Nanobody variants against the LPS export protein LptC

A glutamate on one of the target's strands stands out at this site, because consecutive residues of the starting nanobody's CDR2 hydrogen-bond to it through their backbone. The target is the periplasmic protein LptC from Bacteroidota, part of the ABC transporter that exports lipopolysaccharide. All structures and binding changes described here come from computation, and none has been measured.

Target sequence: MFSLASDFGSLSIKRPEKEITPYEGPILRAENIETSYSDSAKIVVKLLAPLRFDYASGNLEFPEGLEIQFFDKKEQLETKLTADKGYYNKEQNLYTASGNVLVENIQQKRVLRTEILHWKPIERLVFTKEKVHITTPKDELFGIGLEALQDLSRYKIIQPTGVLAVD

Starting nanobody: QVQLQESGGGLVQAGGSLRLSCAASGSLSSDNFMGWYRQAPGKQRELVAHSAAYLPPTYADSVKGRFTISRDNAKNTVYLQMNSLKPEDTAVYYCNAIDLLSSTYVADYWGQGTQVTVSS

In silico complex, binder last:
């Protein structure tokens, strides 16, 4: 019999008679959070969520959804990401958004829809193995898997399955 | 597991060039990203260059036009050609690989680092 150590994996263990199990639940609960990241005294990212759980590892969970706002050099909202749930892996510096994931670049009017999206903030990359739907002013694009910049200014649908053009 | 081995660091005078290499042992999936990061004393680790699987490379602003990342997928090797080196490029350079193994599992590998020192 194996035991689950996390939501994303399972482990087999050899059990002693009695073992003190370390507390592995959240160490902090925060509601209605807004976290700002600044570069050169300008806000570049805001993260908003109704609920955040903090873990001793530095990992974060957003069980009631999250919104990530990306700002341009003039501190205007450029791109918004929303999802039903989120998770942050501190060791990997990796966010994972899941459930009705929506990414919208406002100026270029590009919209990405998927069910799971990974985000590496330093690299400004988003990627997934899930089905994706990208809407632009002229096209709708469908496929499986995506690699893109977080503002959707560049993207590659790994396995395209359909394109609908508008004249 | 995947192990990353950097080589090519060293001491060079300002204006000079170095070529870093990073070879991955073991199996990376086709959905992987490799890149170079650096850390100078007293500073946080920063991205230098990133070679995504399907997108063009991304560079830090401080190195654009001077550094070029390239890949040899047959050898599971990424390179960093560093030209017009400046003293502010002095750092330990780390290779990183990210492997998207499933929709929910991302593996992350780091090399040991190689020192680059640029004298004035």
């Amino acid at each position: 019999m194996f035991s689950l150590a996390s939501d994303f994996g399972s482990l087999s263990i050899k059990r002693p008679e009695k073992e003190i199990t370390p507390y592995e639940g959240p160490i902090l609960r925060a509601e209605n959070i807004e976290t700002s990241y600044s570069d050169s005294a300008k806000i570049v990212v805001k993260l908003l969520a109704p609920l955040r759980f903090d873990y001793a590892s530095g990992n974060l969970e957003f069980p009631e959804g999250l919104e990530i706002q990306f700002f341009d050099k003039k501190e205007q909202l450029e791109t918004k990401l929303t999802a039903d749930k989120g998770y942050y892996n501190k060791e990997q510096n990796l966010y994972t958004a899941s459930g009705n994931v929506l990414v919208e670049n406002i100026q270029q009017k590009r919209v990405l829809r998927t069910e799971i999206l990974h985000w590496k903030p330093i690299e400004r990359l988003v990627f997934t193995k899930e089905k994706v739907h990208i809407t632009t002013p002229k096209d709708e694009l469908f496929g499986i898997g995506l690699e893109a910049l977080q503002d959707l200014s560049r993207y590659k649908i790994i396995q395209p399955t359909g394109v609908l053009a508008v004249d | 597991q995947v192990q990353l081995q950097e080589s090519g660091g060293g001491l060079v005078q300002a204006g000079g060039s170095l070529r870093l290499s990073c070879a991955a042992s073991g199996s990376l999936s086709s959905d992987n990203f490799m890149g170079w990061y650096r850390q100078a004393p007293g500073k946080q680790r920063e991205l230098v260059a990133h070679s995504a699987a399907y997108l063009p490379p991304t560079y830090a602003d401080s190195v654009k036009g001077r550094f070029t990342i390239s890949r040899d997928n047959a050898k599971n090797t990424v390179y960093l050609q560093m030209n017009s080196l400046k003293p502010e490029d002095t750092a330990v350079y780390y290779c990183n690989a990210i492997d998207l193994l499933s929709s929910t599992y991302v593996a992350d590998y780091w090399g040991q680092g190689t020192q680059v020192t640029v004298s004035s």

Residues are numbered sequentially along each chain, with no antibody scheme. The glutamate is target Glu147. Nearby, the nanobody's CDR1 meets target Phe127 and Lys129, its framework reaches target Glu123, and CDR3 runs across target Gln92, His118, Lys120 and Glu130. Every mutation is in the nanobody, and each variant is built on and compared with the reference, the best design up to that point.

T58Y with T104F leaves predicted binding about the same. Position 58 in CDR2 has no steady target contact as either residue. In CDR3, phenylalanine rests on target Ile116, which threonine only grazed, and framework Leu47 gains contact with target Glu123. The extra packing brings no net gain, and neither mutation is kept.

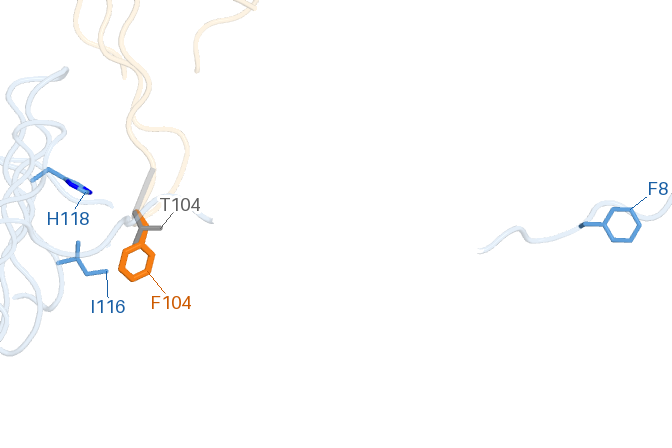
T104F beside target Ile116 and His118, with the old side chain gray, the new one orange and target residues blue. Dashes in these pictures mark polar contacts in a single prediction; the text counts only contacts that most of the models share.

D31S with S102P is predicted to weaken binding greatly. Serine in CDR1 cannot keep the aspartate's salt bridge to target Lys129, while CDR3 position 102 only brushes that lysine before and after. Nanobody contacts with target Thr128, Glu147 and Arg154 also lapse. The lost charge and proline's rigid backbone are both plausible causes.

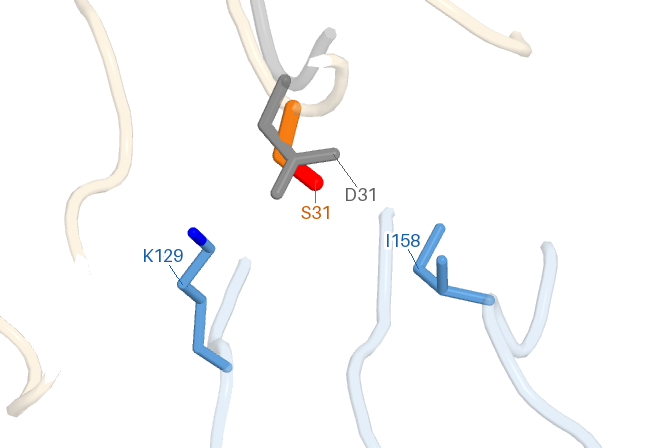
D31S with target Lys129 and Ile158.

L55W scores below the reference in silico. The CDR2 leucine lies against target Glu147, Ala148, Arg154 and Tyr155. Tryptophan reaches target Leu125 but leaves Tyr155, and the backbone hydrogen bonds from nanobody residues 53 to 55 to target Glu147 disappear. The bulky ring probably pushes the loop out of position.

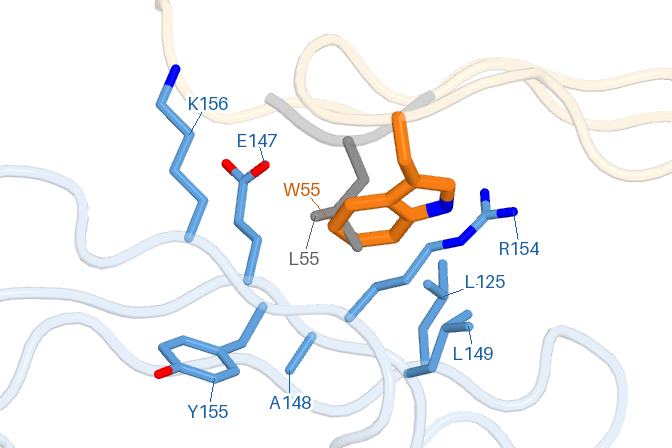
L55W among target Leu125, Glu147, Ala148, Arg154 and Tyr155.

Predicted binding is far weaker for S102V with V106Q. Nanobody Ser102 had little contact, whereas Val106 in CDR3 sat on target Leu94 and His118, its backbone bonded to target Gln92. The variant cannot be placed reliably on the target, so its contacts are unknown. A polar glutamine may suit that partly hydrophobic patch poorly, but the mutations are not separated.

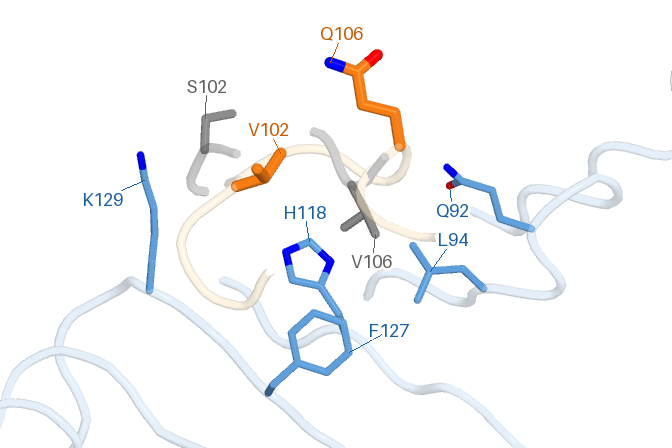
V106Q and S102V with target Gln92, Leu94, His118, Phe127 and Lys129.

S103Y is predicted to diminish binding. The CDR3 serine hydrogen-bonds to target Glu130 and, through its backbone, to target His118. Tyrosine keeps the backbone bond and lies against target Lys129 and Glu130, but loses the bond to the glutamate. Its hydroxyl probably sits too far out to replace the serine's.

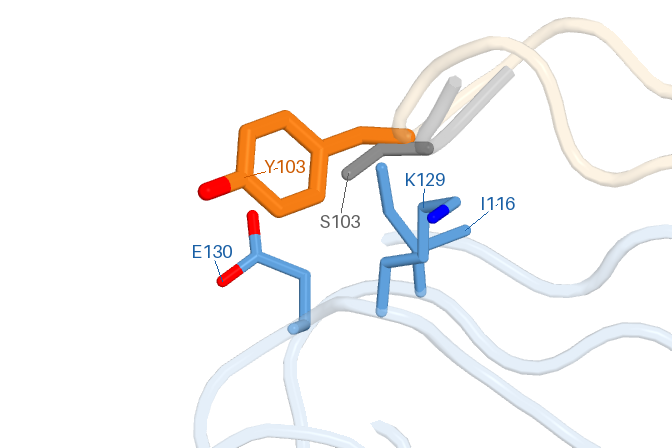
S103Y near target Ile116, Lys129 and Glu130.

S103W underperforms the reference in silico by a wide margin. The backbone bond to target His118 survives, but tryptophan leaves target Glu130 altogether for Ile116, and nanobody Leu100 slips off target Thr128. Both aromatic substitutions suggest that a short polar side chain is worth more here than added surface.

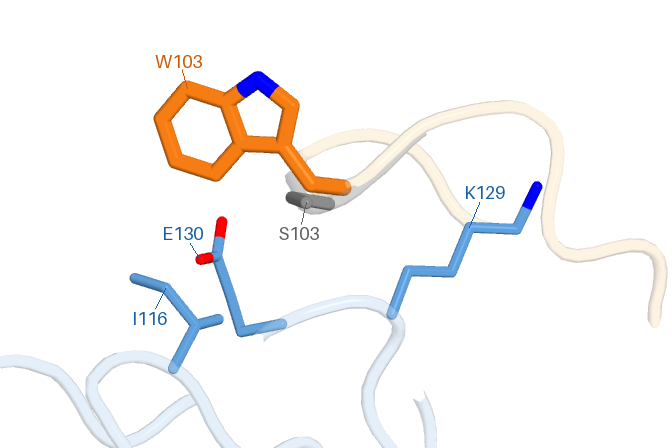
S103W near target Ile116, Lys129 and Glu130.

V106L makes no clear difference to predicted binding. Leucine retains the backbone bond to target Gln92 and the contact with His118, though not with Leu94. Nanobody Asp31 loses its salt bridge, and Leu100 leaves target Thr128 and Lys129. The contacts do not explain why these losses cost so little, and valine stays.

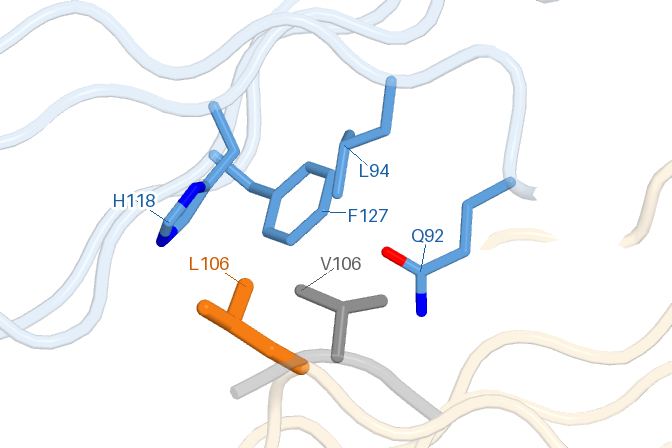
V106L with target Gln92, Leu94, His118 and Phe127.

Y54Q with L55F is predicted to weaken binding. Glutamine still touches target Lys156 and Ile158, as tyrosine did, and phenylalanine picks up target Leu149. However, nanobody residues 52 to 55 all lose hold of target Glu147, backbone bonds included. The resemblance to L55W makes the ring at 55 a suspect, though glutamine may contribute.

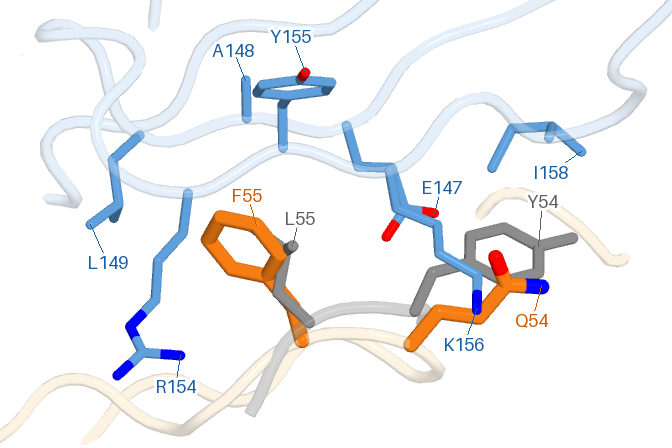
Y54Q and L55F along target Glu147, Leu149, Arg154, Lys156 and Ile158.

D108E is predicted to strengthen binding. The CDR3 aspartate only rested against target Gln92. Glutamate keeps that contact and adds a salt bridge to target Lys120, apparently because its extra methylene brings the same charge within reach. This variant becomes the reference.

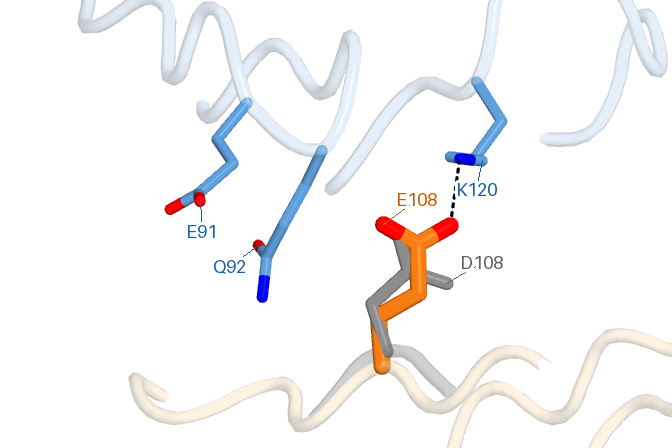
D108E with target Glu91, Gln92 and Lys120.

F33I with L101R scores level with the reference in silico. In CDR1, isoleucine keeps the phenylalanine's contacts with target Leu125 and Phe127 but not Glu147. Position 101 in CDR3 hardly reaches target Lys129 with either side chain. New contacts from nanobody His50 to target Leu125 and from Leu100 to target His118 may compensate. Neither mutation is retained.

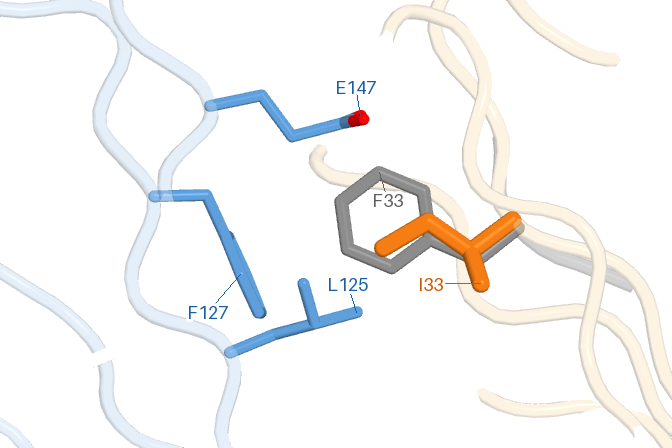
F33I beside target Leu125, Phe127 and Glu147.

E108K is predicted to diminish binding sharply. It removes the carboxylate that paired with target Lys120, and no dependable binding arrangement emerges. Repulsion between the new lysine and the target's is a likely reason.

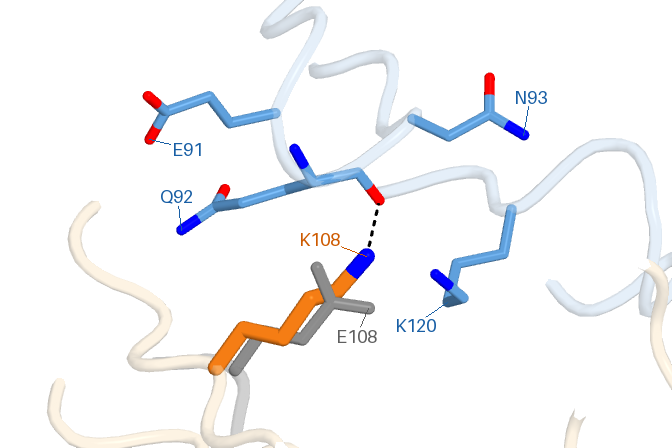
E108K with target Glu91, Gln92, Asn93 and Lys120.

With P56K and V106T, predicted binding is much weaker. Lysine in CDR2 touches target Arg154 as proline did, but brings like charges together and frees the backbone. Threonine adds a hydrogen bond to target Gln92 and stays on Leu94, yet loses His118, while nanobody Leu100 leaves target Thr128. Either mutation could be responsible.

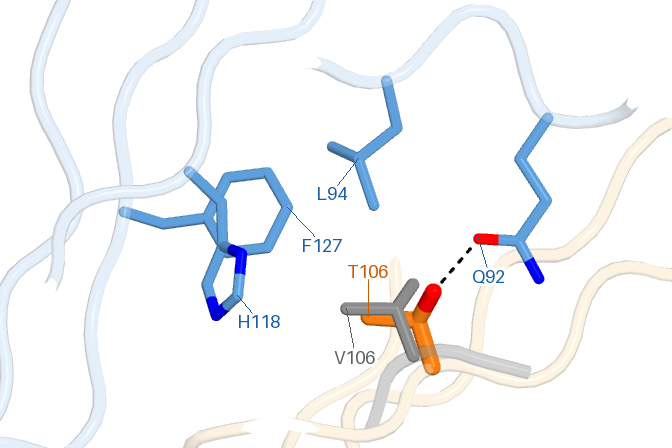
V106T with target Gln92, Leu94, His118 and Phe127.

Y54L leaves predicted binding essentially unchanged. Leucine reproduces the tyrosine's backbone bond to target Glu147 and its packing against Glu147, Lys156 and Ile158. The ring and hydroxyl therefore seem dispensable, although the reference keeps tyrosine.

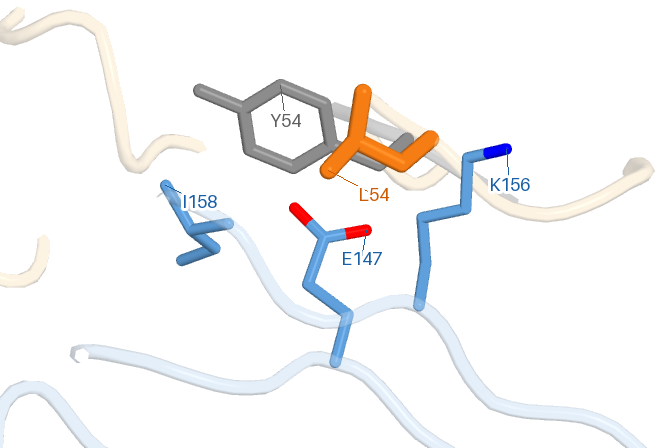
Y54L against target Glu147, Lys156 and Ile158.

E108Y scores far below the reference in silico. Tyrosine hydrogen-bonds to target Glu91 and lies against Glu91 and Gln92, but gives up the salt bridge to Lys120. Nanobody Leu100 also loses target Thr128. A neutral ring appears to be a poor substitute for the negative charge.

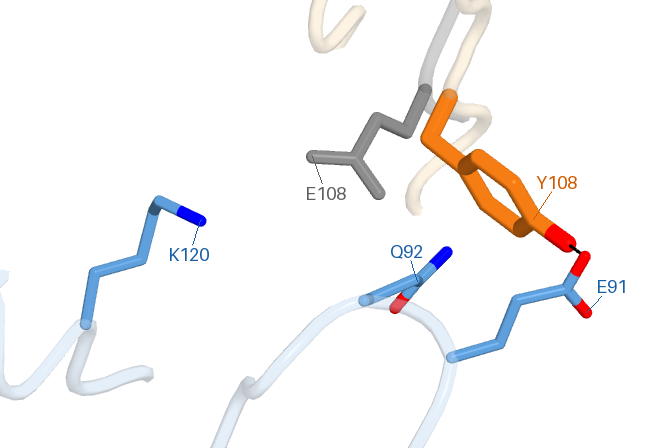
E108Y with target Glu91, Gln92 and Lys120.

Predicted binding is weaker with L55N. Asparagine hydrogen-bonds to target Glu147 through both backbone and side chain and touches Leu149, but abandons the leucine's packing on target Ala148, Arg154 and Tyr155. Together with the aromatic variants, this suggests the position needs hydrophobic contact of moderate size.

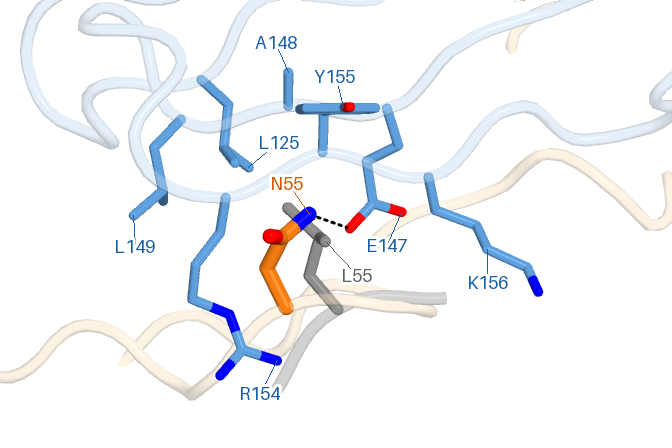
L55N among target Glu147, Ala148, Leu149, Arg154 and Tyr155.

F33M is predicted to boost binding. Methionine keeps the contacts with target Phe127 and Glu147 and lets go of Leu125. Nanobody Leu100 gains target His118, while Asp31 loses its salt bridge to target Lys129. A flexible side chain may let the loops settle better, but the contacts alone do not account for the gain. Met33 joins Glu108 in the reference.

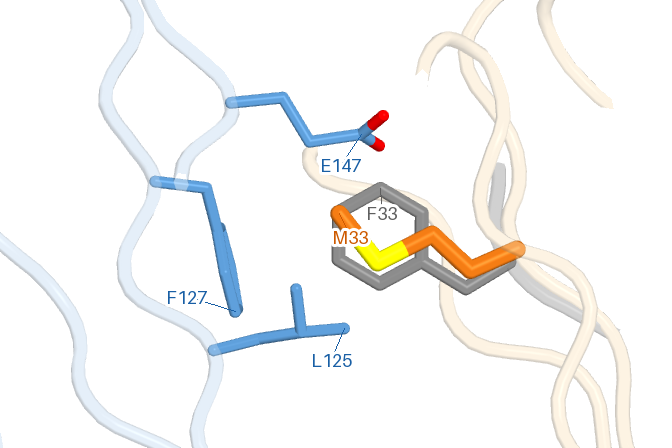
F33M beside target Leu125, Phe127 and Glu147.

I98V with L100Q outperforms the reference in silico. In CDR3, the shorter valine largely withdraws from target Lys120. Glutamine preserves the leucine's packing on target Phe127, Thr128 and Lys129, loses a backbone bond to Lys129, and hydrogen-bonds to His118, which leucine merely touched. An amide plausibly suits these mostly polar surroundings, but credit belongs to the pair, and both are carried forward.

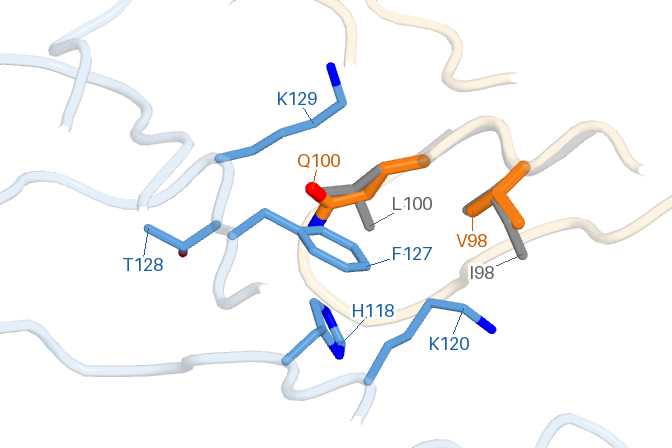
I98V and L100Q with target His118, Lys120, Phe127, Thr128 and Lys129.

S102P is predicted to weaken binding. The serine itself only skims target Lys129, and proline makes no steady contact. Its neighbor Ser103, however, loses its bonds to target His118 and Glu130, which new bonds from nanobody Gln100 to target Lys129 apparently cannot offset. Proline probably distorts the loop, and may also have contributed to the loss when paired with D31S. Serine stays.

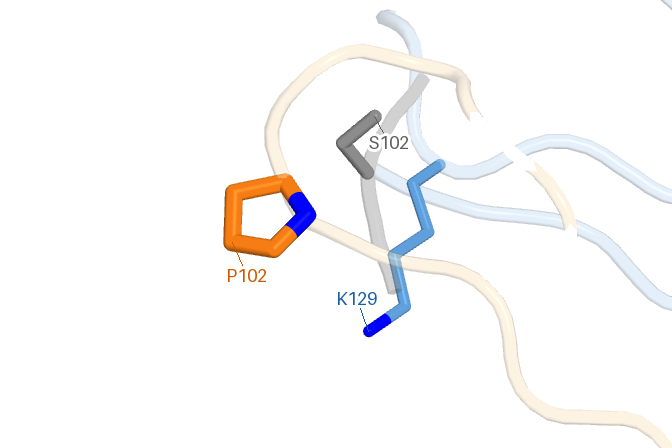
S102P near target Lys129.

The best design overall carries F33M, I98V, L100Q and D108E. Its predicted binding is far stronger than the starting nanobody's, and its interface is modelled with confidence.

Final nanobody: QVQLQESGGGLVQAGGSLRLSCAASGSLSSDNMMGWYRQAPGKQRELVAHSAAYLPPTYADSVKGRFTISRDNAKNTVYLQMNSLKPEDTAVYYCNAVDQLSSTYVAEYWGQGTQVTVSS

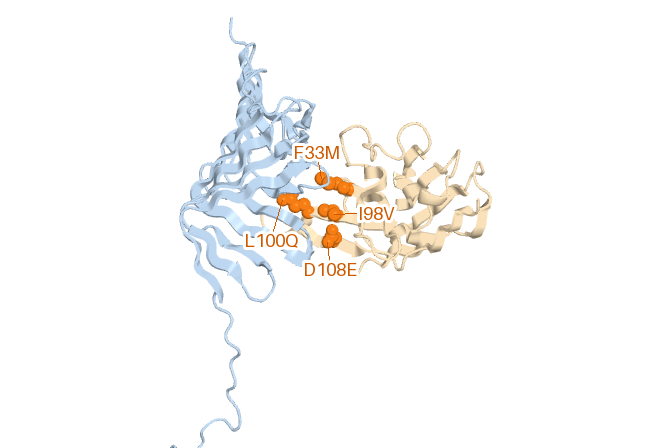
The final complex, with the target pale blue, the nanobody pale orange and the side chains that differ from the start as orange spheres.

The predictions favor a CDR2 whose backbone stays bonded to target Glu147, with leucine at nanobody position 55 against target Ala148, Arg154 and Tyr155, and tyrosine or leucine at 54. At nanobody position 33, methionine is preferred over phenylalanine against target Phe127. In CDR3 they favor glutamate at 108 to reach target Lys120, serine at 103 for target Glu130, valine or leucine at 106 against target His118, and glutamine at 100 together with valine at 98. They disfavor aromatic rings at 55 and 103, asparagine at 55, lysine or tyrosine at 108, and proline at 102. Polar residues at 106 also look risky, although they appear only alongside other mutations.